# Designing a minibinder against a BrnT family toxin

The target is a bacterial BrnT family toxin.

Target sequence: MNERLPKDPLESCVGFEWDEWNAKKNWDRHAVTPEEAEDVFFNDPLIVRSESPSKGREKRYWALGQTSNGRRLFVVFTVRRKLVRVISVRDQNRRENEAYSRYEEKNP

Starting binder sequence: DELEKQKVRREINRTFMKLNYIFRKLKKTKKGKKIAEKKKKEHEELLKKAEEIVKKNASLKEYKKVLKEHEKVLKEREKDLKEVEQ

Structure prediction before any mutation:
């Protein structure tokens, strides 16, 4: 397997599934609506990383991206039955923002 | 060619996710809800086509054709949303 061609967890995804608890939490803590979180997945660039699954835990992914209005967000999500399930979402911190900007410059 | 198919499949499914997003927004009004109901069968057909090309290991040309079809429908729904949100 060529390590420059990692599996893309979003390749087969066709929608979103929201837990009402996570949707409320993301709003209450970070003022991010479900619509904003989903919008991040529609804009380029979108940086996605995966973790090896922990025993007994669903595999998690991290994304750095932006909304159509340019709000830069950090998203934690899982994939289940071809659906993206957003766990948490917040504004990018300084380090994340700098990494995202560098990636954006290389992938205009 | 497998890398390129992966990229196109990602775009097909991203376009479909955006269509779902638009449908949810349309359903917030009576006019938009009527449009969403009228277009429900078309929406379901797009998903089936996207699944079929994967199952039959279709050519890159077929993948690109399905993407263009999704993009055309997306443009139509974006127009519908703008009209409803006026």
């Amino acid at each position: 397997m060529n390590e420059r061609l990692p599996k893309d967890p979003l390749e087969s995804c066709v929608g979103f599934e929201w837990d009402e608890w996570n949707a409320k939490k993301n709003w209450d803590r970070h003022a991010v609506t479900p619509e904003e979180a989903e919008d991040v997945f529609f804009n380029d660039p979108l940086i996605v990383r995966s973790e090896s699954p922990s025993k007994g835990r669903e595999k998690r992914y991290w994304a750095l991206g932006q909304t159509s209005n340019g709000r830069r967000l950090f998203v934690v999500f899982t994939v289940r039955r071809k659906l993206v399930r957003v766990i948490s979402v917040r504004d990018q911190n300084r380090r994340e923002n700098e990494a995202y900007s560098r990636y954006e410059e290389k992938n205009p | 060619d497998e890398l390129e198919k992966q990229k196109v499949r990602r775009e097909i499914n991203r376009t479909f996710m955006k269509l779902n997003y638009i449908f949810r927004k349309l359903k917030k009004t009576k006019k938009g809800k009527k449009i969403a109901e009228k277009k429900k069968k078309e929406h379901e057909e797009l998903l089936k086509k996207a699944e079929e090309i994967v199952k039959k290991n279709a050519s890159l040309k077929e993948y690109k054709k399905v993407l263009k079809e999704h993009e055309k429908v997306l443009k139509e729904r974006e127009k519908d949303l703008k009209e409803v949100e006026q």

All structures and binding changes described here are computational predictions, not experimental observations.

## The face of the binder's first helix

Q: What happens when the binder's first helix takes two replacements, Asn13 to His and Tyr21 to Arg?

A: Predicted affinity is much lower. In the starting design, Asn13 hydrogen-bonds to the backbone of target Glu11, and Tyr21 rests against target Glu35, Glu38 and Phe42. The candidate cannot be placed reliably on the target, so neither replacement can be singled out. The starting design remains the parent, meaning the best design so far.

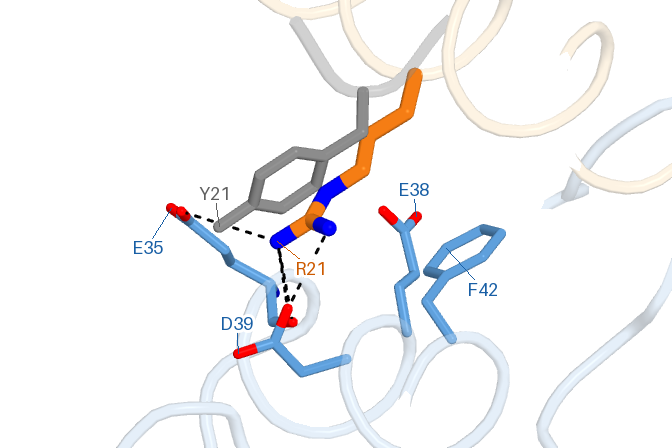
Tyr21 to Arg near target Glu35, Glu38, Asp39 and Phe42, with the old side chain gray, the new one orange and target residues blue. These views use one predicted model apiece and draw its polar contacts as dashes; only those that persist from model to model count as bonds in the text.

Q: How does the binder fare with Arg9 to Ala, Phe16 to Tyr and Arg24 to Lys?

A: It is expected to be a much weaker binder, with no dependable bound structure. The parent's Arg9 and Arg24 form salt bridges with target Glu11 and Glu38 respectively, while its Phe16 touches target Val14. Disturbing two widely spaced charge pairs may loosen the whole helix.

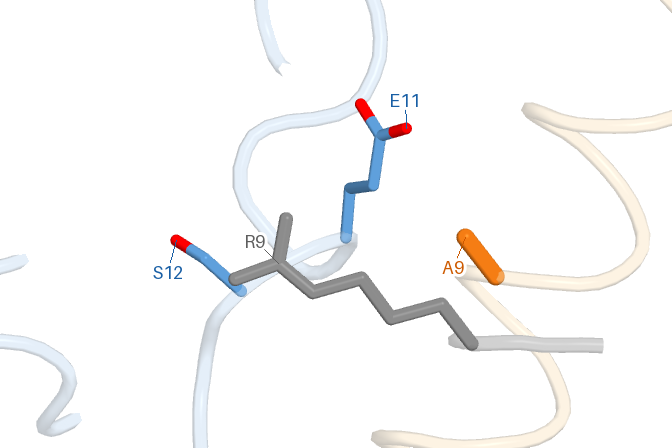
Arg9 to Ala beside target Glu11 and Ser12.

Q: What if Asn13 to His is paired with Phe16 to Tyr?

A: Predicted affinity is higher, and both replacements enter the parent. Where Asn13 bonds to the backbone of target Glu11, His13 lies along target Glu11, Ser12 and Cys13 and hydrogen-bonds to the backbone of the latter two. Its ring, both flat and polar, seems suited to this loop. Tyr16 keeps the contact with target Val14, and either replacement could contribute.

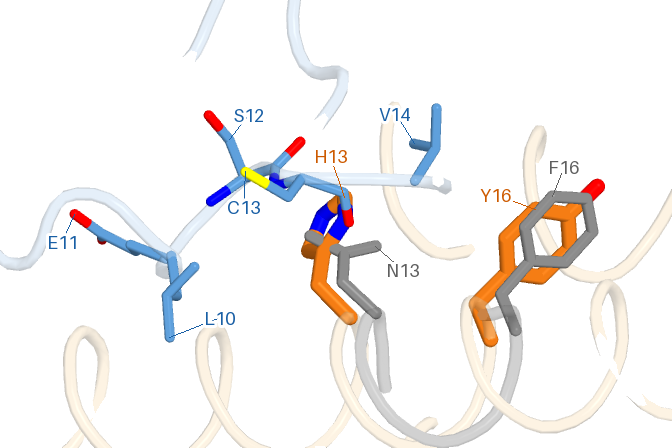
Asn13 to His and Phe16 to Tyr along target residues Leu10 through Val14.

## Around target Phe42 and the acidic side chains

Q: What does reversing a charge on the first helix, Lys18 to Glu, do?

A: The predicted effect is strongly negative, so Lys18 stays. Both side chains lie against target Phe42, but binder His13 loses its bond to the backbone of target Ser12. A plausible cause is that glutamate brings negative charge toward a target surface already carrying Glu38, Asp39 and Asp44.

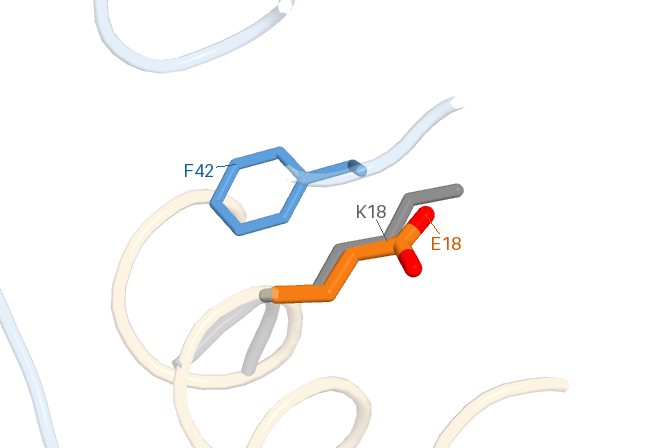
Lys18 to Glu beside target Phe42.

Q: How do Arg14 to His, Tyr21 to Trp and Arg24 to His work together?

A: This candidate is far inferior by the score and is set aside. In the parent, Arg14 and Tyr21 both touch target Phe42, Arg14 pairs with target Asp44, and Arg24 with target Glu38. Histidine is shorter and mostly uncharged, so it probably sustains neither salt bridge. The new binding geometry is uncertain, leaving tryptophan's role unknown.

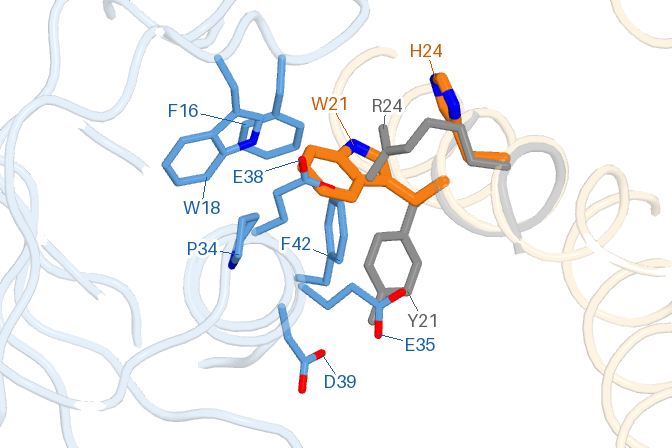
Tyr21 to Trp and Arg24 to His, laid onto the parent's pose near target Glu35, Glu38 and Phe42.

Q: What follows from Arg9 to Lys and Arg10 to Gln, earlier in the same helix?

A: Predicted affinity is far lower, and the parent is unchanged. Arg9 pairs with target Glu11, while Arg10 pairs with target Asp8 and lies across target Leu10 and Glu11. No reliable complex emerges for the candidate, but lysine's shorter reach and glutamine's lack of charge could both matter at this acidic loop.

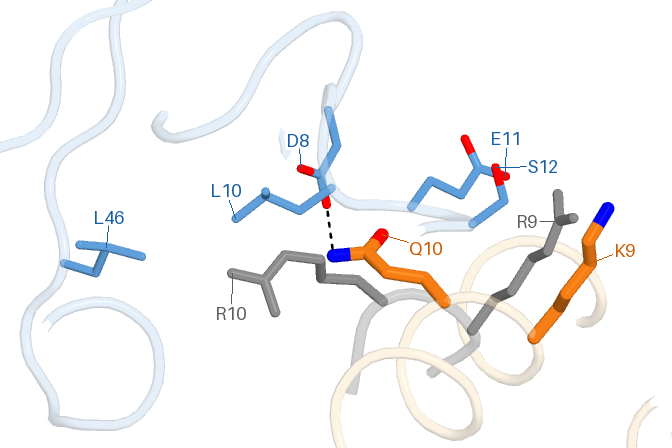
Arg9 to Lys and Arg10 to Gln near target Asp8, Leu10 and Glu11.

Q: What does Tyr21 to Arg do alone in the current parent?

A: The result is expected to be a stronger binder and becomes the parent. Tyr21 contacts target Phe42. Arginine keeps that contact, adds salt bridges to target Glu38 and Asp39, and hydrogen-bonds to the backbone of target Glu35. Its long stem and charged tip appear to suit an aromatic ring bordered by acids. Binder Arg14 also gains a bond to the backbone of target Phe42, and binder Lys25 a salt bridge to target Glu35.

This candidate differs from the very first only in having Tyr16, which suggests that binder position 16 matters more than its unchanged contact implies.

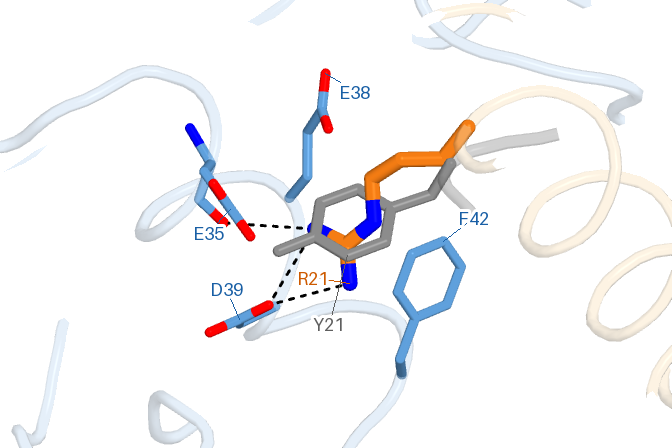
Tyr21 to Arg among target Glu35, Glu38, Asp39 and Phe42.

## Along the target loop from Asp8 to Phe16

Q: What comes of Met17 to Val, Asn20 to Phe and Arg21 to Lys, midway along the first helix?

A: The predicted effect is sharply negative, and none is kept. Met17 spans target Cys13, Val14, Gly15, Phe16 and Phe42, a reach that short, branched valine probably lacks. Phenylalanine cannot reproduce Asn20's hydrogen bond to the backbone of target Val14, and lysine offers a smaller bonding head than Arg21. With no trustworthy placement, these remain possible causes only.

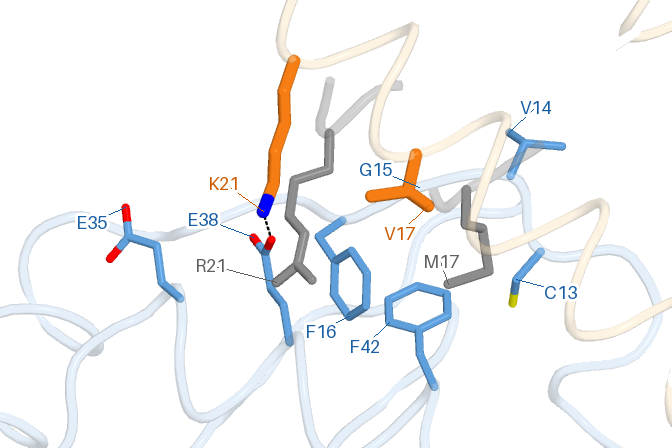
Met17 to Val and Arg21 to Lys near target Val14, Phe16, Glu38 and Phe42.

Q: How does a candidate with Arg9 to Ala, His13 to Ala and Arg24 to Lys compare?

A: It is inferior by the score, so the parent stands. Ala9 only grazes target Glu11, losing the salt bridge. Ala13 touches that glutamate but lacks histidine's bonds to the backbone of target Ser12 and Cys13. Lys24 gives up the bridge to target Glu38 and merely brushes target Phe16, so keeping a charge need not keep its pairing.

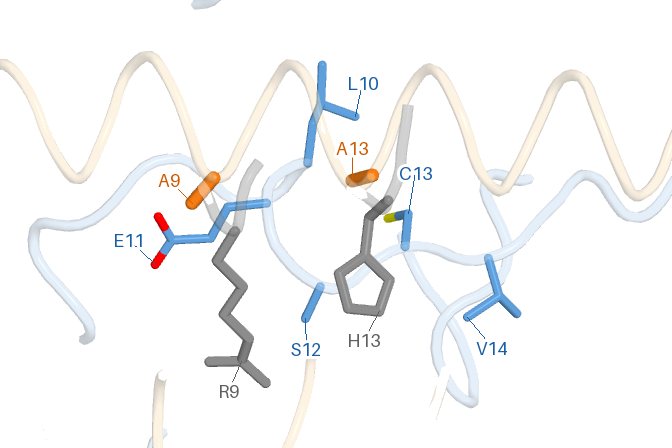
His13 to Ala and Arg9 to Ala beside target Glu11, Ser12 and Cys13.

Q: What about Arg10 to Tyr with Lys25 to Arg, far apart on the first helix?

A: Predicted affinity is much lower, and both are discarded. Tyr10 still covers target Leu10 and Glu11 but cannot form Arg10's salt bridge with target Asp8. Arg25 hardly meets target Glu35, the partner of Lys25. Losing both charge pairs may account for the drop.

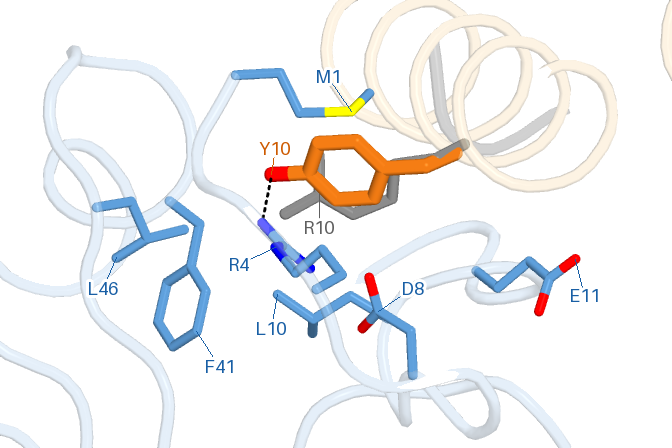
Arg10 to Tyr near target Asp8, Leu10 and Glu11.

Q: Where do Arg9 to Ala and His13 to Gly lead?

A: This candidate is expected to be a far weaker binder and is dropped. Its position on the target is unresolved, but it lacks the side chains that pair with target Glu11 and bond to target Ser12 and Cys13. Glycine's flexibility may also destabilize the helix.

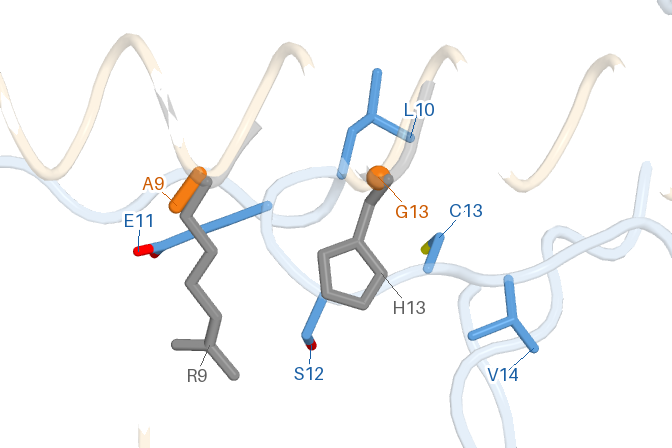
His13 to Gly and Arg9 to Ala, laid onto the parent's pose beside target Glu11, Ser12 and Cys13.

Q: What is the effect of Tyr16 to Lys and Asn20 to Ser, one helical turn apart?

A: The predicted effect is strongly negative, leaving the parent in place. Lys16 still touches target Val14, though probably less snugly than an aromatic ring. Ser20 loses Asn20's bond to that valine's backbone and only skims the loop. Binder Gln6 also loses its bond to the backbone of target Pro6, so the disturbance extends along the helix.

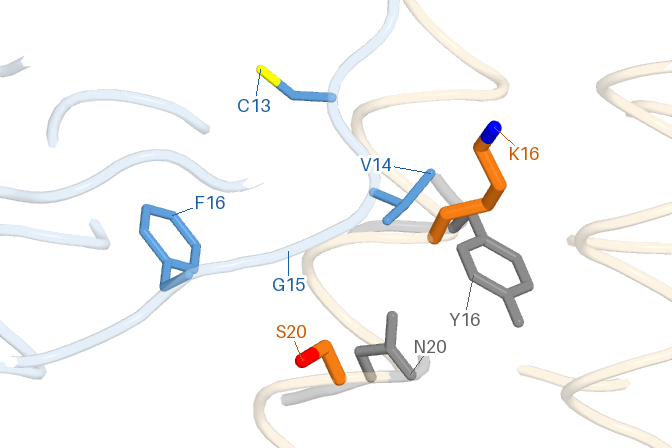
Tyr16 to Lys and Asn20 to Ser near target Cys13, Val14, Gly15 and Phe16.

## The central contacts and their surroundings

Q: What happens with Thr15 to Ile and Asn20 to Asp in the first helix, plus Asp80 to Glu in the third?

A: The candidate is superior by the score, and all three are carried forward. Binder positions 15 and 80 have no lasting target contact before or after. Asp20 only brushes target Val14 and Gly15, so Asn20's backbone bond appears dispensable here. Binder Arg21 and Leu47 gain packing against target Glu38 and Val14 respectively, while His13 loses its bond to target Ser12. These mixed shifts do not clearly explain the gain.

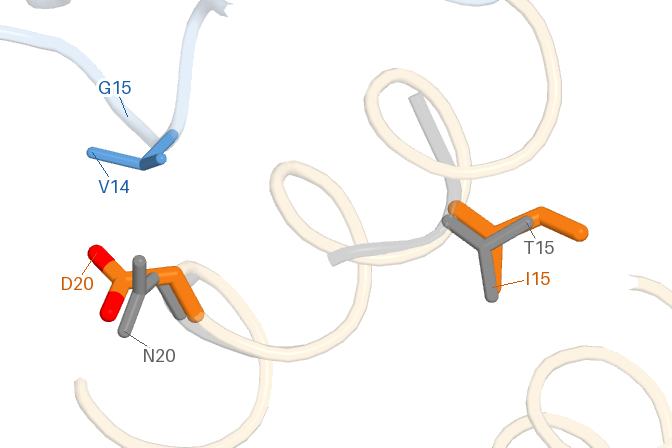
Asn20 to Asp and Thr15 to Ile, with target Val14 and Gly15.

Q: How does the first helix respond to Glu2 to Asp, Arg14 to Gln and Arg24 to Pro?

A: Predicted affinity is far lower, with no credible bound arrangement, and the parent is retained. Glu2 normally touches target Leu5. The other two replacements remove the charges that pair with target Asp44 and Glu38, and proline, which lacks a backbone amide hydrogen, may distort the helix as well.

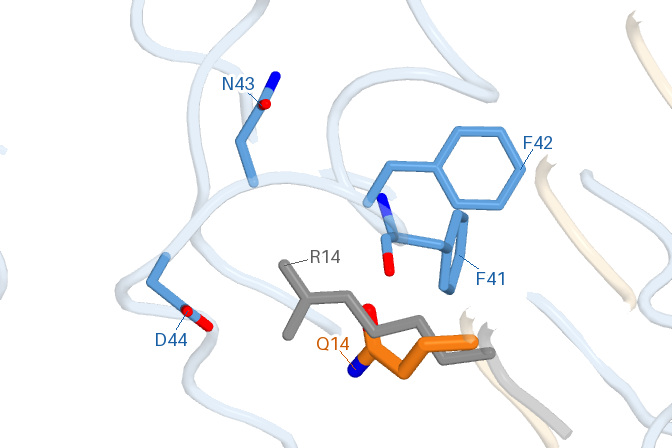
Arg14 to Gln, laid onto the parent's pose near target Phe42 and Asp44.

Q: What does Lys18 to Glu do in this parent?

A: It is again far inferior by the score and is not adopted. Contact with target Phe42 persists, while binder Gln6 loses a hydrogen bond to target Glu11. The same result in two parents, with different bonds lost, supports the inference that charge matters here even without a salt bridge.

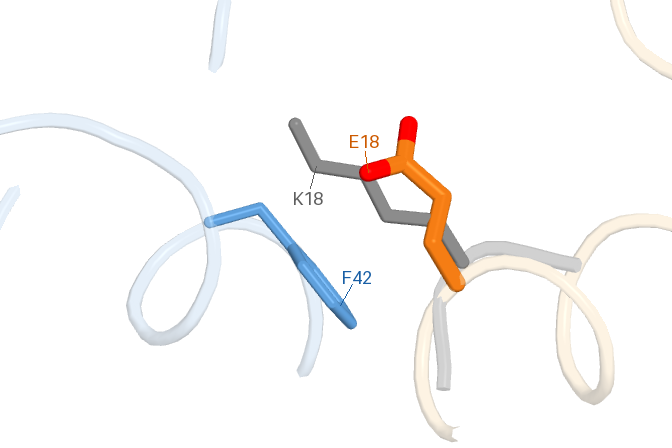
Lys18 to Glu next to target Phe42.

Q: What results from Leu19 to Ile in the first helix and Asn57 to Tyr in a binder loop?

A: The predicted effect is positive, and this candidate becomes the parent. Neither position holds a steady contact with the target, with either side chain, so contacts do not explain the result. An effect on the binder's own fold is possible.

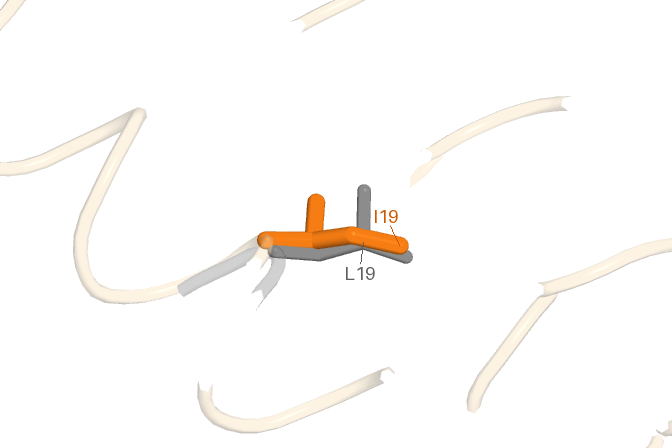
Leu19 to Ile, with no target residue close enough to be drawn.

## Near the target's amino terminus

Q: How do Arg9 to Lys and Arg10 to Tyr fare together?

A: The candidate is expected to be a much weaker binder, so both arginines stay. Lys9 scarcely reaches target Glu11 and loses the salt bridge. Tyr10 keeps contact with target Leu10 and Glu11 but not Asp8. The start of the helix also seems to loosen, as binder Glu2, Leu3 and Gln6 lose contacts with target Leu5 or Pro6.

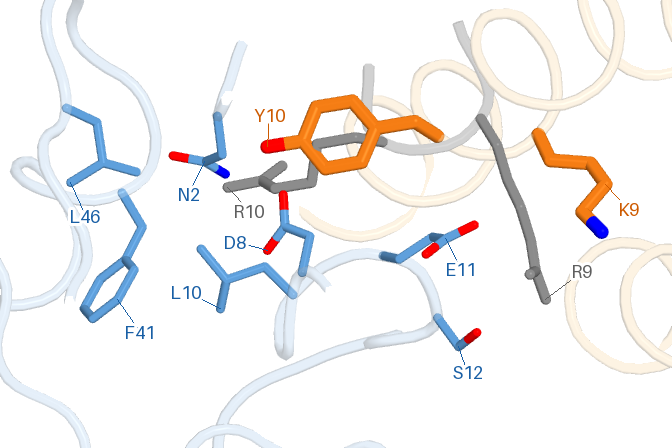
Arg10 to Tyr and Arg9 to Lys near target Asp8, Leu10 and Glu11.

Q: What does Arg9 to Ala do by itself?

A: Predicted affinity is much lower, and Arg9 is kept. Alanine loses both the packing and the salt bridge with target Glu11, and the same contacts with target Leu5 and Pro6 disappear. Arg9 may therefore anchor this end of the helix. The earlier candidate combining Ala9, Ala13 and Lys24 suffers less, so the cost seems to depend on context.

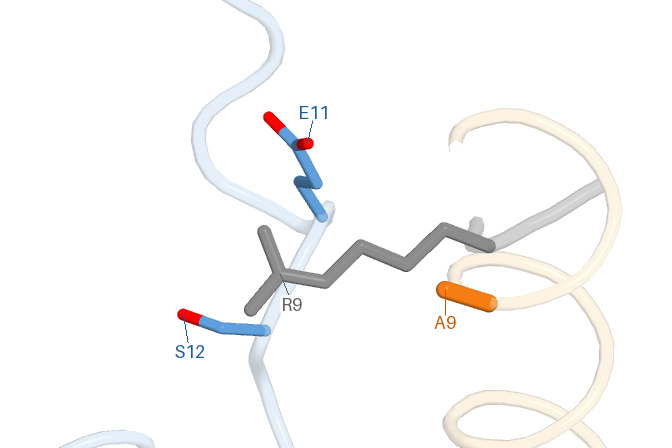
Arg9 to Ala next to target Glu11 and Ser12.

Q: What if the binder takes two nonpolar side chains, Glu2 to Leu and Arg10 to Met?

A: By the score this is far inferior, and the parent stands. Glu2 lies against target Leu5, and Arg10 against target Asp8, Leu10 and Glu11. Methionine keeps much of arginine's length but offers those acids no positive charge. That may be the cause, although the complex is too uncertain to tell.

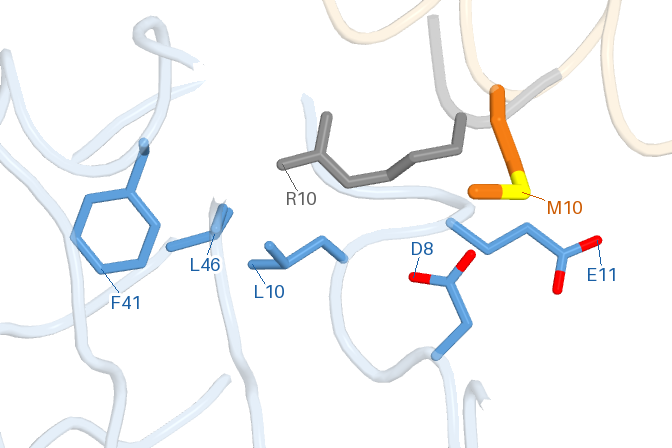
Arg10 to Met near target Asp8, Leu10 and Glu11.

## The whole interface

The best design overall is: DELEKQKVRREIHRIYMKIDRIFRKLKKTKKGKKIAEKKKKEHEELLKKAEEIVKKYASLKEYKKVLKEHEKVLKEREKELKEVEQ

It carries Asn13 to His, Thr15 to Ile, Phe16 to Tyr, Leu19 to Ile, Asn20 to Asp, Tyr21 to Arg, Asn57 to Tyr and Asp80 to Glu. Its predicted affinity is much higher than the starting design's, and its interface is modelled with confidence.

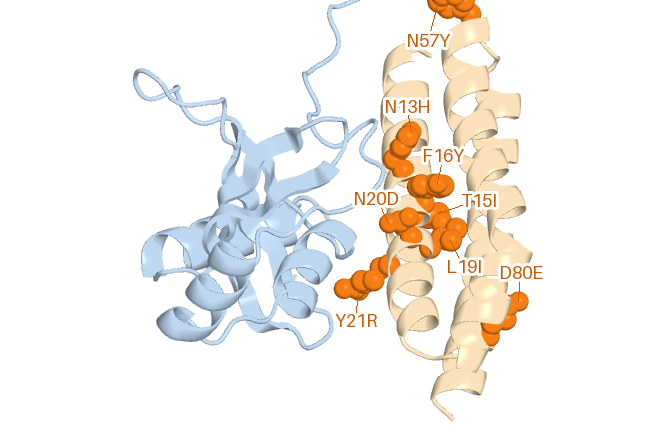
The final complex, with the target pale blue, the binder pale orange and side chains that differ from the start as orange spheres.

The predictions favor a binder that presents one helix with positive charges on either side of a nonpolar centre. On one side, Arg9 pairs with target Glu11, and Arg10 covers target Asp8 and Leu10. Around target Phe42, Arg14 pairs with target Asp44, Arg21 with Glu38 and Asp39, Arg24 with Glu38, and Lys25 with Glu35, while Lys18 rests on the ring. Single replacements support Arg9, Lys18 and Arg21 most directly; evidence for the others comes from combined changes.

In the centre, the favored designs have a ring that can bond to the target's loop backbone (His13), an aromatic side chain against target Val14 (Tyr16), and a long, flexible nonpolar one reaching from that loop to target Phe42 (Met17). The predictions argue against an acid at binder position 18, against shortening or neutralizing the interface arginines, even with lysine, and, less directly, against glycine or proline within the binding helix.